Mutating a nanobody against a DUF305 domain-containing protein

Target, a bacterial DUF305 domain-containing protein: MRTSSLLVTLALGITILRTASPSNPEPTPDIALDQAMAAMHSAMAKIRCSGNPDADFARMMIPYHQGAIDMAKVELHFGKDLRLRRLAQEIIVTQQSEIQVMRAALEAYDLSSADPKRNNWCTP

Starting nanobody, numbered sequentially along its chain: QVQLQESGGGLVQAGGSLRLSCAKSGRTLRTYFMGWFRQAPGKEREFVAAIDGSTGATNYADSVKGRFTILRDKGMNTAYLQMNSLEPEDTAVYYCAALLYPPNDVFGDVFWGQGTQVTVSS

Structure prediction before any mutation:
Amino acid sequence: MRTSSLLVTLALGITILRTASPSNPEPTPDIALDQAMAAMHSAMAKIRCSGNPDADFARMMIPYHQGAIDMAKVELHFGKDLRLRRLAQEIIVTQQSEIQVMRAALEAYDLSSADPKRNNWCTP
Amino acid sequence: QVQLQESGGGLVQAGGSLRLSCAKSGRTLRTYFMGWFRQAPGKEREFVAAIDGSTGATNYADSVKGRFTILRDKGMNTAYLQMNSLEPEDTAVYYCAALLYPPNDVFGDVFWGQGTQVTVSS
Repeated sequence: MRTSSLLVTLALGITILRTASPSNPEPTPDIALDQAMAAMHSAMAKIRCSGNPDADFARMMIPYHQGAIDMAKVELHFGKDLRLRRLAQEIIVTQQSEIQVMRAALEAYDLSSADPKRNNWCTP
Repeated sequence: QVQLQESGGGLVQAGGSLRLSCAKSGRTLRTYFMGWFRQAPGKEREFVAAIDGSTGATNYADSVKGRFTILRDKGMNTAYLQMNSLEPEDTAVYYCAALLYPPNDVFGDVFWGQGTQVTVSS
């Protein structure tokens, strides 16, 4: 339920017209928060425990941090409460830095190792 | 596409002042905040100051409150960090960051500059 076609013709030449398809409407705040949680859960469900507690901590905490960051971005997009917007800014910047530290640490670990007595997830 | 470029760093004596600039160029996106971060040798990058692109509200790390002021131009294409009463502990590479949103995207992305060195001598 949209369509826009704009034809412009110049007297001395042919102008290439660009028609843009409308993008999907942006989600409501509640849907956006649910999407952030679903993305976090999906990323965590793929994680295998290596048996190295430092690597397992970092691997699990990265998607947790990204979920919090995404929810804070939703607050900055839709929210109007000055205190909550200030908190959202702090969450984004602090937790992005923490993700960078965890990713750097993971580059030093063997990510192929797994605890043979655990299932494929980092849960008991 | 989007670039952030810091400038205004340098060497200054303790008690002195510097003014950093961060210019955003490239694709026009909604800017929901711009801010400053710093990284001293052997330390992790830490928050310094930010300004909310929607409300104009500012936020500062406790260690810089009363000494640093974040400012912006109209349209939030340039942010400034006025640094007064500088101390040797302020010595760091200072990075600019911005949270930018494409149209109809509620999650946006954070973009970083290359950094500018600030050195405060005793």

All structures and binding effects here were computed rather than measured, and would need confirming by experiment.

1. The mutations Y32F in CDR1 and V110P in CDR3 came out far behind the starting design in the prediction. Binder Tyr32 had rested against target Leu76 and His77 and hydrogen-bonded to the histidine, while binder Val110 had touched target Gln96. The variant had no reliable pose. Phenylalanine lacks the tyrosine hydroxyl and proline restricts the backbone, so either could have been responsible. The starting design remained the reference, the best so far and the basis for the next step.

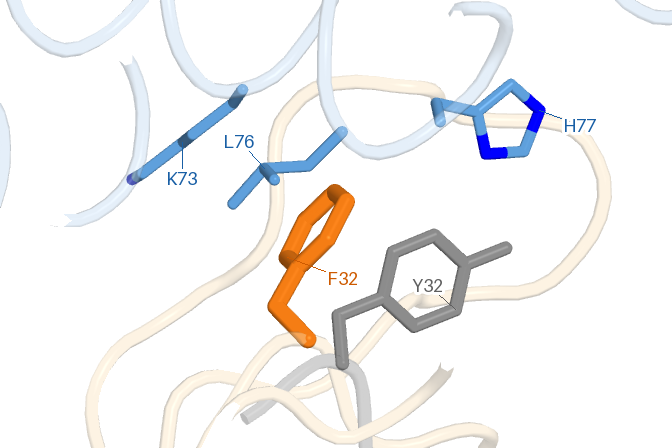
Y32F beside target Lys73, Leu76 and His77, with the old side chain gray, the new one orange and target residues blue. Here and below, any dashes link polar atoms that lie close in one sampled model; only those that persist from model to model count as bonds in the text.

2. Combining D52L and T55S in CDR2 with P103A in CDR3 left the design far behind in the prediction. Binder Asp52 had formed a salt bridge with target Arg85, binder Thr55 had met target Leu82, and binder Pro103 had made no consistent contact. The variant could not be placed with confidence. Removing the arginine's acidic partner was a plausible cause, though it was not tested alone.

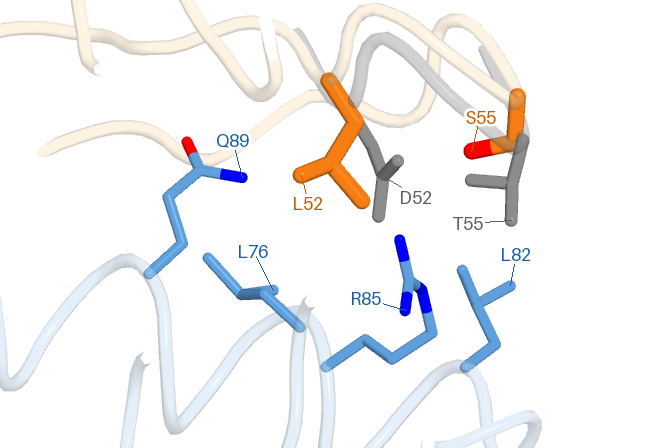
D52L and T55S with target Leu82, Arg85 and Gln89.

3. With F33I in CDR1, I51V in CDR2 and F107M in CDR3, the prediction put the nanobody far behind the reference. Binder Phe33 had lain against target Gln89, and binder Phe107 against target Ala32, Asp70 and Val74. Binder Ile51 had no regular partner. No dependable pose emerged, perhaps because two broad aromatic surfaces were removed at once.

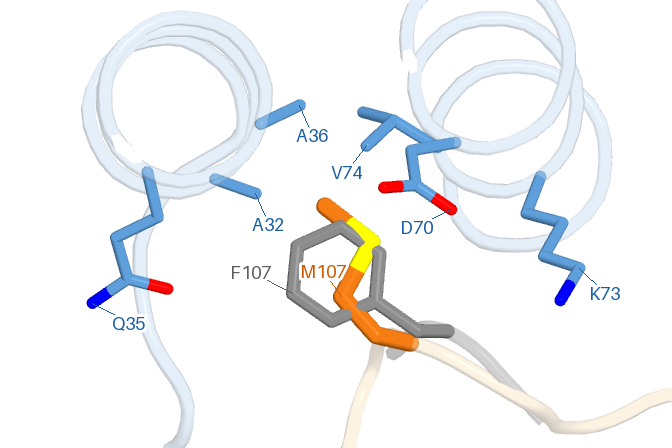
F107M among target Ala32, Asp70, Lys73 and Val74.

4. F33Y in CDR1, together with S54Q and T55Y in CDR2, came out ahead in the prediction. Binder Tyr33 kept the contact with target Gln89 and added Leu76. Binder Gln54 preserved the serine's hydrogen bond to target Arg85 and also lay against that residue. Where threonine had reached only target Leu82, binder Tyr55 covered target Lys80, Leu82 and Arg85, its ring probably suiting both the leucine and the long carbon stems of the basic residues. The separate contributions were unresolved, and all three mutations entered the new reference.

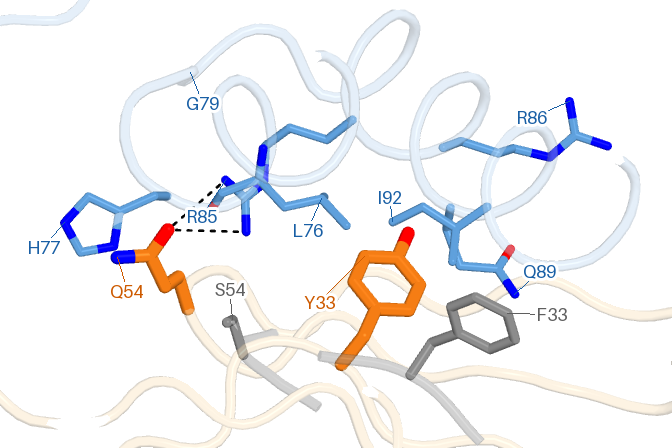
F33Y and S54Q near target Leu76, Arg85 and Gln89.

5. A variant carrying Y55T in CDR2 and Y101R and D109E in CDR3 fell far behind in the prediction. It gave up the ring covering target Lys80, Leu82 and Arg85. It also lost binder Tyr101, which had hydrogen-bonded to the backbone of target Lys73 and leaned on Lys73 and His77. Binder Asp109 had only grazed that lysine. Lost aromatic packing and a new positive charge near the lysine may both have hurt, but there was no trustworthy pose to examine.

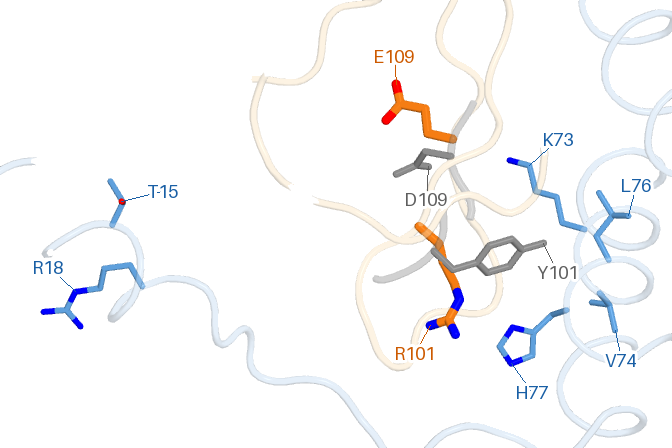
Y101R and D109E with target Lys73, Leu76 and His77.

6. The single CDR3 mutation V110L moved the design ahead in the prediction. Binder Val110 had only brushed target Ile92 and Gln96, whereas leucine settled against Ile92, Val93 and Gln96. Its extra reach apparently suited this largely hydrophobic patch. As the pose shifted, binder Tyr33 gained target Val93 and binder Asp52 gained a hydrogen bond to target Gln89, while binder Tyr33 and Leu99 both left target Leu76. This design became the reference.

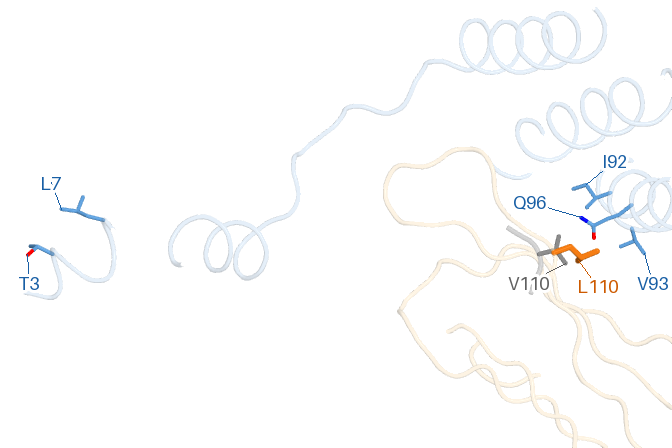
V110L beside target Ile92, Val93 and Gln96.

7. N59H in CDR2, joined by G108F and L110I in CDR3, came out far behind in the prediction. Binder Asn59 had touched target Arg86, and the backbone of binder Gly108 had hydrogen-bonded to target Lys73. The variant found no convincing placement. A ring in place of glycine may have crowded the loop, and isoleucine, which branches nearer the backbone than leucine, may have fitted target Ile92 and Val93 less well.

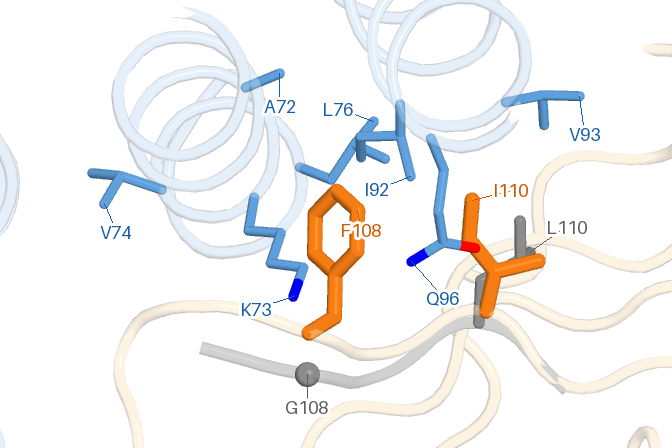
L110I and G108F with target Lys73, Leu76, Ile92 and Val93.

8. On its own, G108P in CDR3 finished behind the reference in the prediction. The proline kept the backbone hydrogen bond to target Lys73 and added packing against Lys73 and Leu76, but the pose moved. Binder Tyr33 traded target Val93 for Leu76, Arg85 and a hydrogen bond to the Arg86 backbone. Hydrogen bonds from binder Asp52 to target Gln89 and from binder Tyr101 to the target Lys73 backbone disappeared. The losses seemed to outweigh the gains, and glycine was retained.

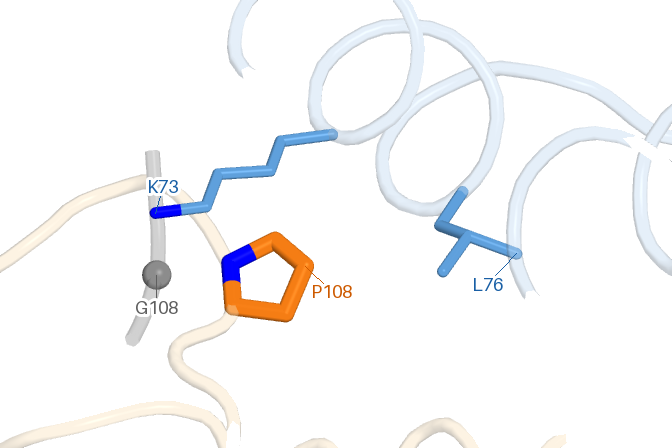
G108P next to target Lys73 and Leu76.

9. The prediction placed Y55R in CDR2, combined with F107H and L110Y in CDR3, far behind. Binder Tyr55 had adjoined target Lys80 and Arg85, where arginine risked charge repulsion. Binder Phe107 had nestled among target Ala32, Ala36, Asp70, Lys73 and Val74, which might have suited a smaller, more polar ring poorly. Tyrosine may also have been too bulky for the leucine's place by target Ile92 and Val93. The pose was too uncertain to distinguish these explanations.

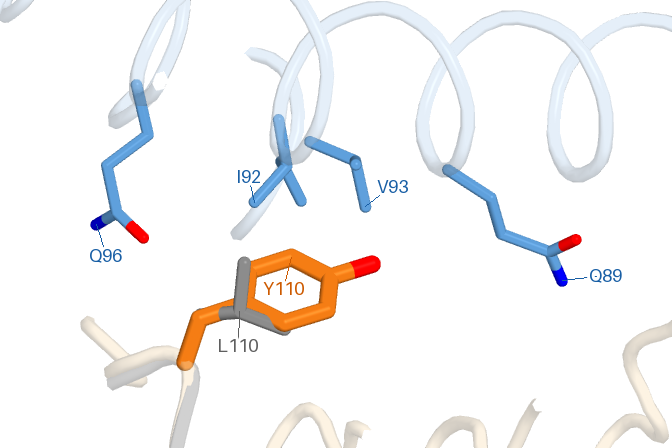
L110Y with target Gln89, Ile92, Val93 and Gln96.

10. Pairing R30Y in CDR1 with F107Q in CDR3 put the design far behind in the prediction. Binder Arg30 had formed a salt bridge with target Glu26, whereas tyrosine found no lasting partner. Binder Gln107 still met target Asp70 and Lys73 but lost the nonpolar Ala32, Ala36 and Val74. The shifted pose also lacked the reference's salt bridge between binder Asp109 and target Lys73. Losses of both charge pairing and hydrophobic packing probably contributed.

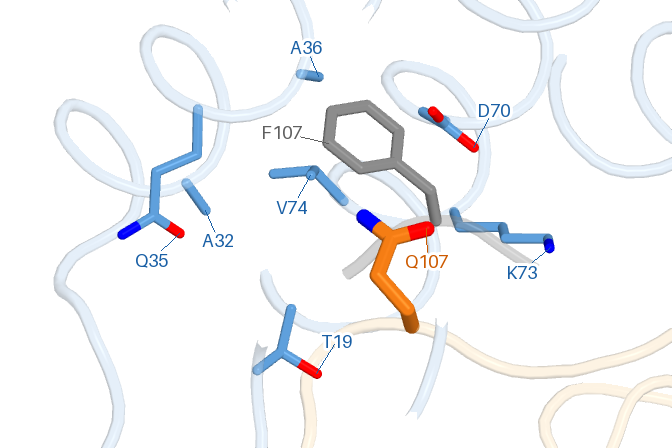
F107Q among target Ala32, Ala36, Asp70, Lys73 and Val74.

11. D52E in CDR2 and L110K in CDR3 together came out far behind in the prediction. Binder Asp52 had linked target Arg85 and Gln89, and glutamate, though equally charged, may have been too long for that geometry. Lysine put a charge where binder Leu110 had met the hydrophobic target residues Ile92 and Val93. No reliable complex was obtained, and neither mutation could be blamed individually.

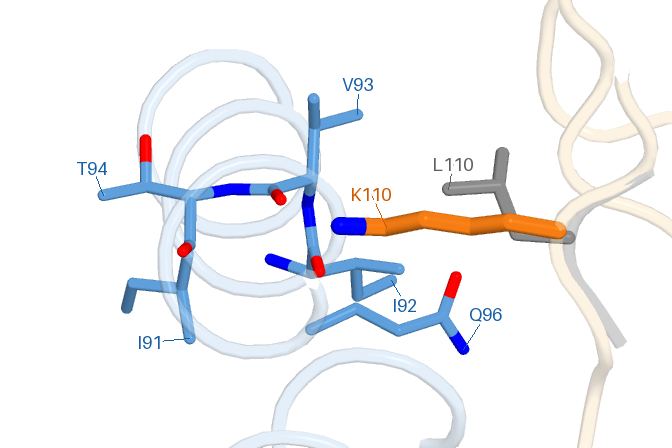
L110K near target Ile92, Val93 and Gln96.

12. V106Q, a lone mutation in CDR3, landed far behind in the prediction. Binder Val106 had sat between Glu26 and Pro27 in a target loop and His77 and Phe78 in a target helix. Glutamine kept target Pro27 and His77, added Ala32 and hydrogen-bonded to Gln35, but lost Glu26 and Phe78. The accompanying shift separated binder Tyr33 from target Val93 and binder Phe107 from target Ala32. The new hydrogen bond apparently could not make up for valine's compact fit.

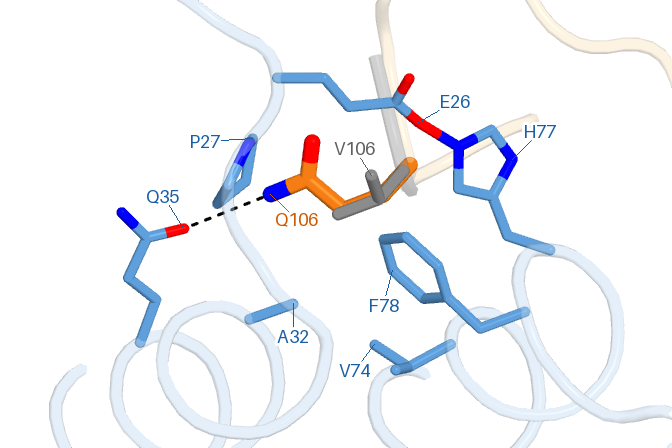
V106Q with target Pro27, Gln35, His77 and Phe78.

13. When D52T and Y55D were introduced in CDR2, the design dropped far behind in the prediction. Both original residues had engaged target Arg85, binder Asp52 by a salt bridge and binder Tyr55 by packing. The variant still offered an acid to this basic patch, yet its placement was uncertain. This suggested that net charge was insufficient, and that the acid's position, the aromatic surface or both mattered.

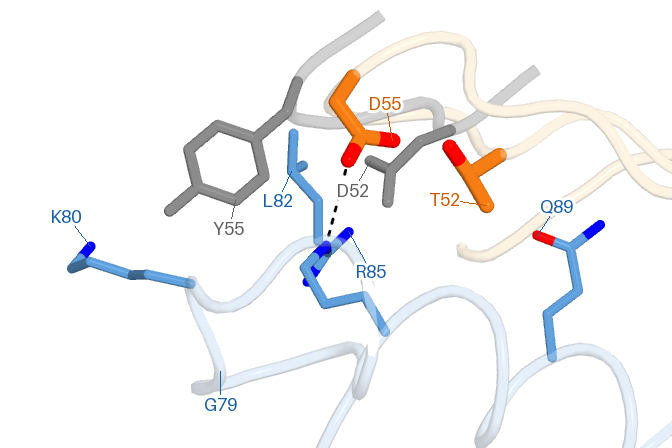
Y55D and D52T beside target Lys80, Leu82, Arg85 and Gln89.

14. The combination of Q54Y in CDR2 with G108Q and L110E in CDR3 trailed far behind the reference in the prediction. Binder Gln54 had by then only skimmed target Arg85, whereas binder Gly108 had bonded to target Lys73 and binder Leu110 had covered target Ile92, Val93 and Gln96. No credible pose resulted. Burying a carboxylate against nonpolar residues could have been costly, as could adding a side chain at the glycine.

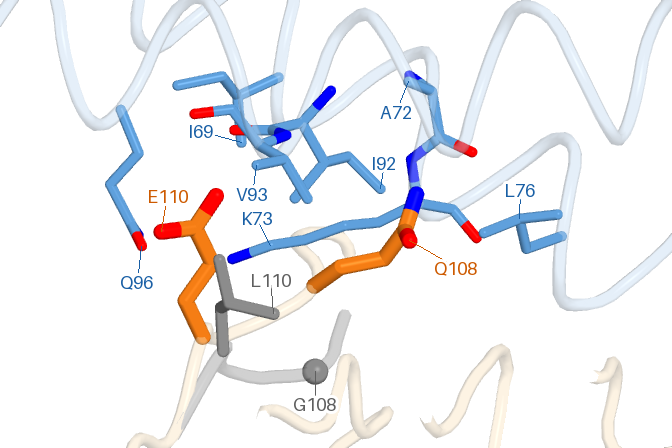
L110E and G108Q with target Lys73, Leu76, Ile92 and Val93.

15. With V106F as its only mutation, the design came out far behind in the prediction. The new CDR3 ring touched target Pro27, Ala32 and His77 but lost the valine's contacts with Glu26 and Phe78. The pose moved, taking binder Phe107 off target Ala32 and binder Leu110 off target Ile92. Since polar glutamine and nonpolar phenylalanine both fared poorly here, size or shape seemed to be the limit.

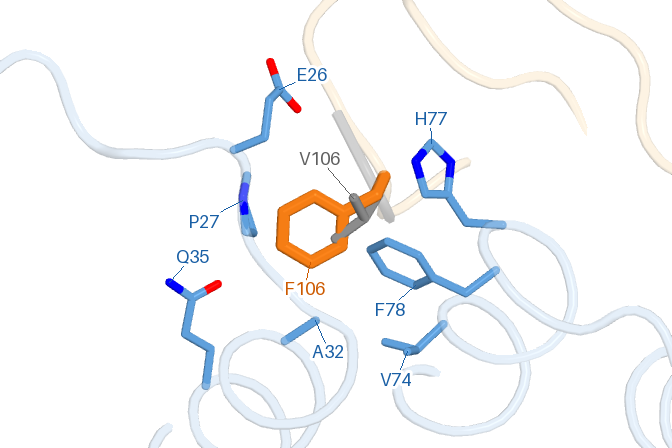
V106F among target Glu26, Pro27, Ala32, His77 and Phe78.

16. Together, N59D in CDR2 and P103A in CDR3 brought the design ahead in the prediction. Binder Asp59 lay against target Arg86 as asparagine had, and added a salt bridge with almost no change in shape. The pose adjusted, bringing binder framework residue Phe47 against the same arginine. Neither proline nor alanine at binder position 103 made consistent contact. The salt bridge was the likelier explanation, although an effect of alanine on the loop could not be excluded. Both mutations passed into the reference.

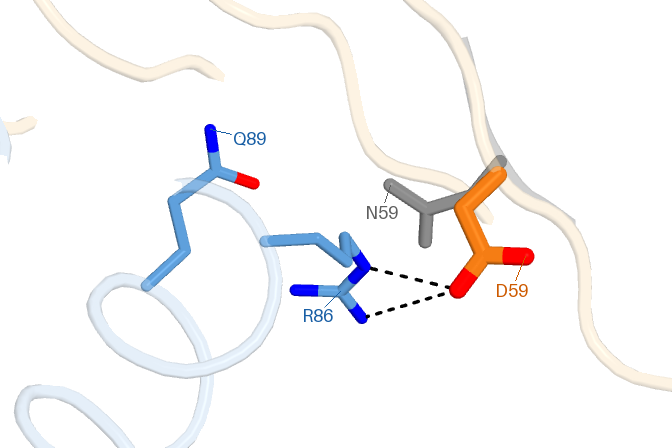
N59D beside target Arg86 and Gln89.

17. The CDR3 pair F107I and D109V ended far behind in the prediction. Binder Phe107 had occupied the site around target Ala32, Ala36 and Val74, and binder Asp109 had formed a salt bridge with target Lys73. The variant adopted a different pose, with binder Ile107 against target Gln66 and both new residues making backbone hydrogen bonds to target Arg103. Removing the ring and the charge together probably left too little to favor the original placement.

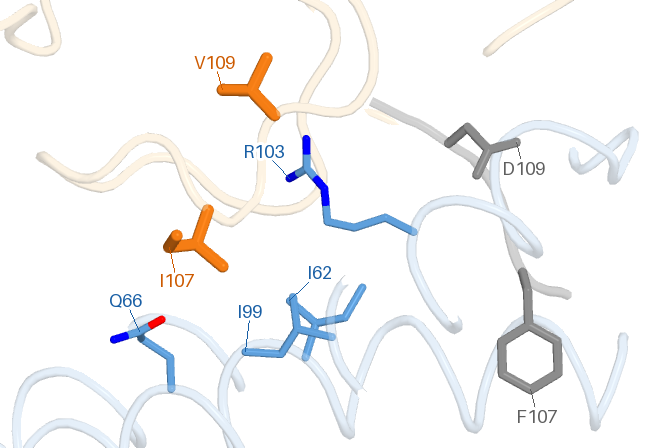
F107I and D109V with target Ile62, Gln66, Ile99 and Arg103.

The best design overall was the reference from step 16, carrying F33Y, S54Q, T55Y, N59D, P103A and V110L. It came out far ahead of the starting nanobody in the prediction, and its interface was modelled with moderate confidence.

Final sequence: QVQLQESGGGLVQAGGSLRLSCAKSGRTLRTYYMGWFRQAPGKEREFVAAIDGQYGATDYADSVKGRFTILRDKGMNTAYLQMNSLEPEDTAVYYCAALLYPANDVFGDLFWGQGTQVTVSS

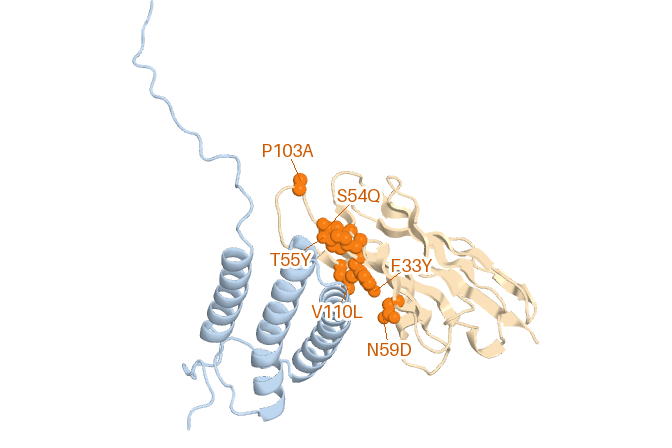
The whole final complex, with the target pale blue, the binder pale orange and side chains that differ from the start as orange spheres.

For the target's basic patch of Lys80, Arg85 and Arg86, the predictions favored short acids and an aromatic ring in CDR2. Binder Asp52 and Asp59 paired with the arginines, while binder Tyr55 covered target Leu82 and its basic neighbors. Farther along that helix they favored hydrophobic reach, with binder Leu110 on target Ile92 and Val93, and binder Tyr33 on target Gln89 and Val93.

Around target Lys73 and His77, the predictions favored keeping the binder's original residues: hydrogen-bonding tyrosines at 32 and 101, compact Val106, aromatic Phe107, Gly108 and acidic Asp109, along with Arg30 opposite target Glu26. The clearest things to avoid, each tested alone, were larger side chains at binder position 106 and proline at 108. Combined mutations also argued, less directly, against replacing binder Asp52, Tyr55 or Phe107, or putting a charge at 110. A new local contact was not enough when the modelled pose gave up established ones to make it.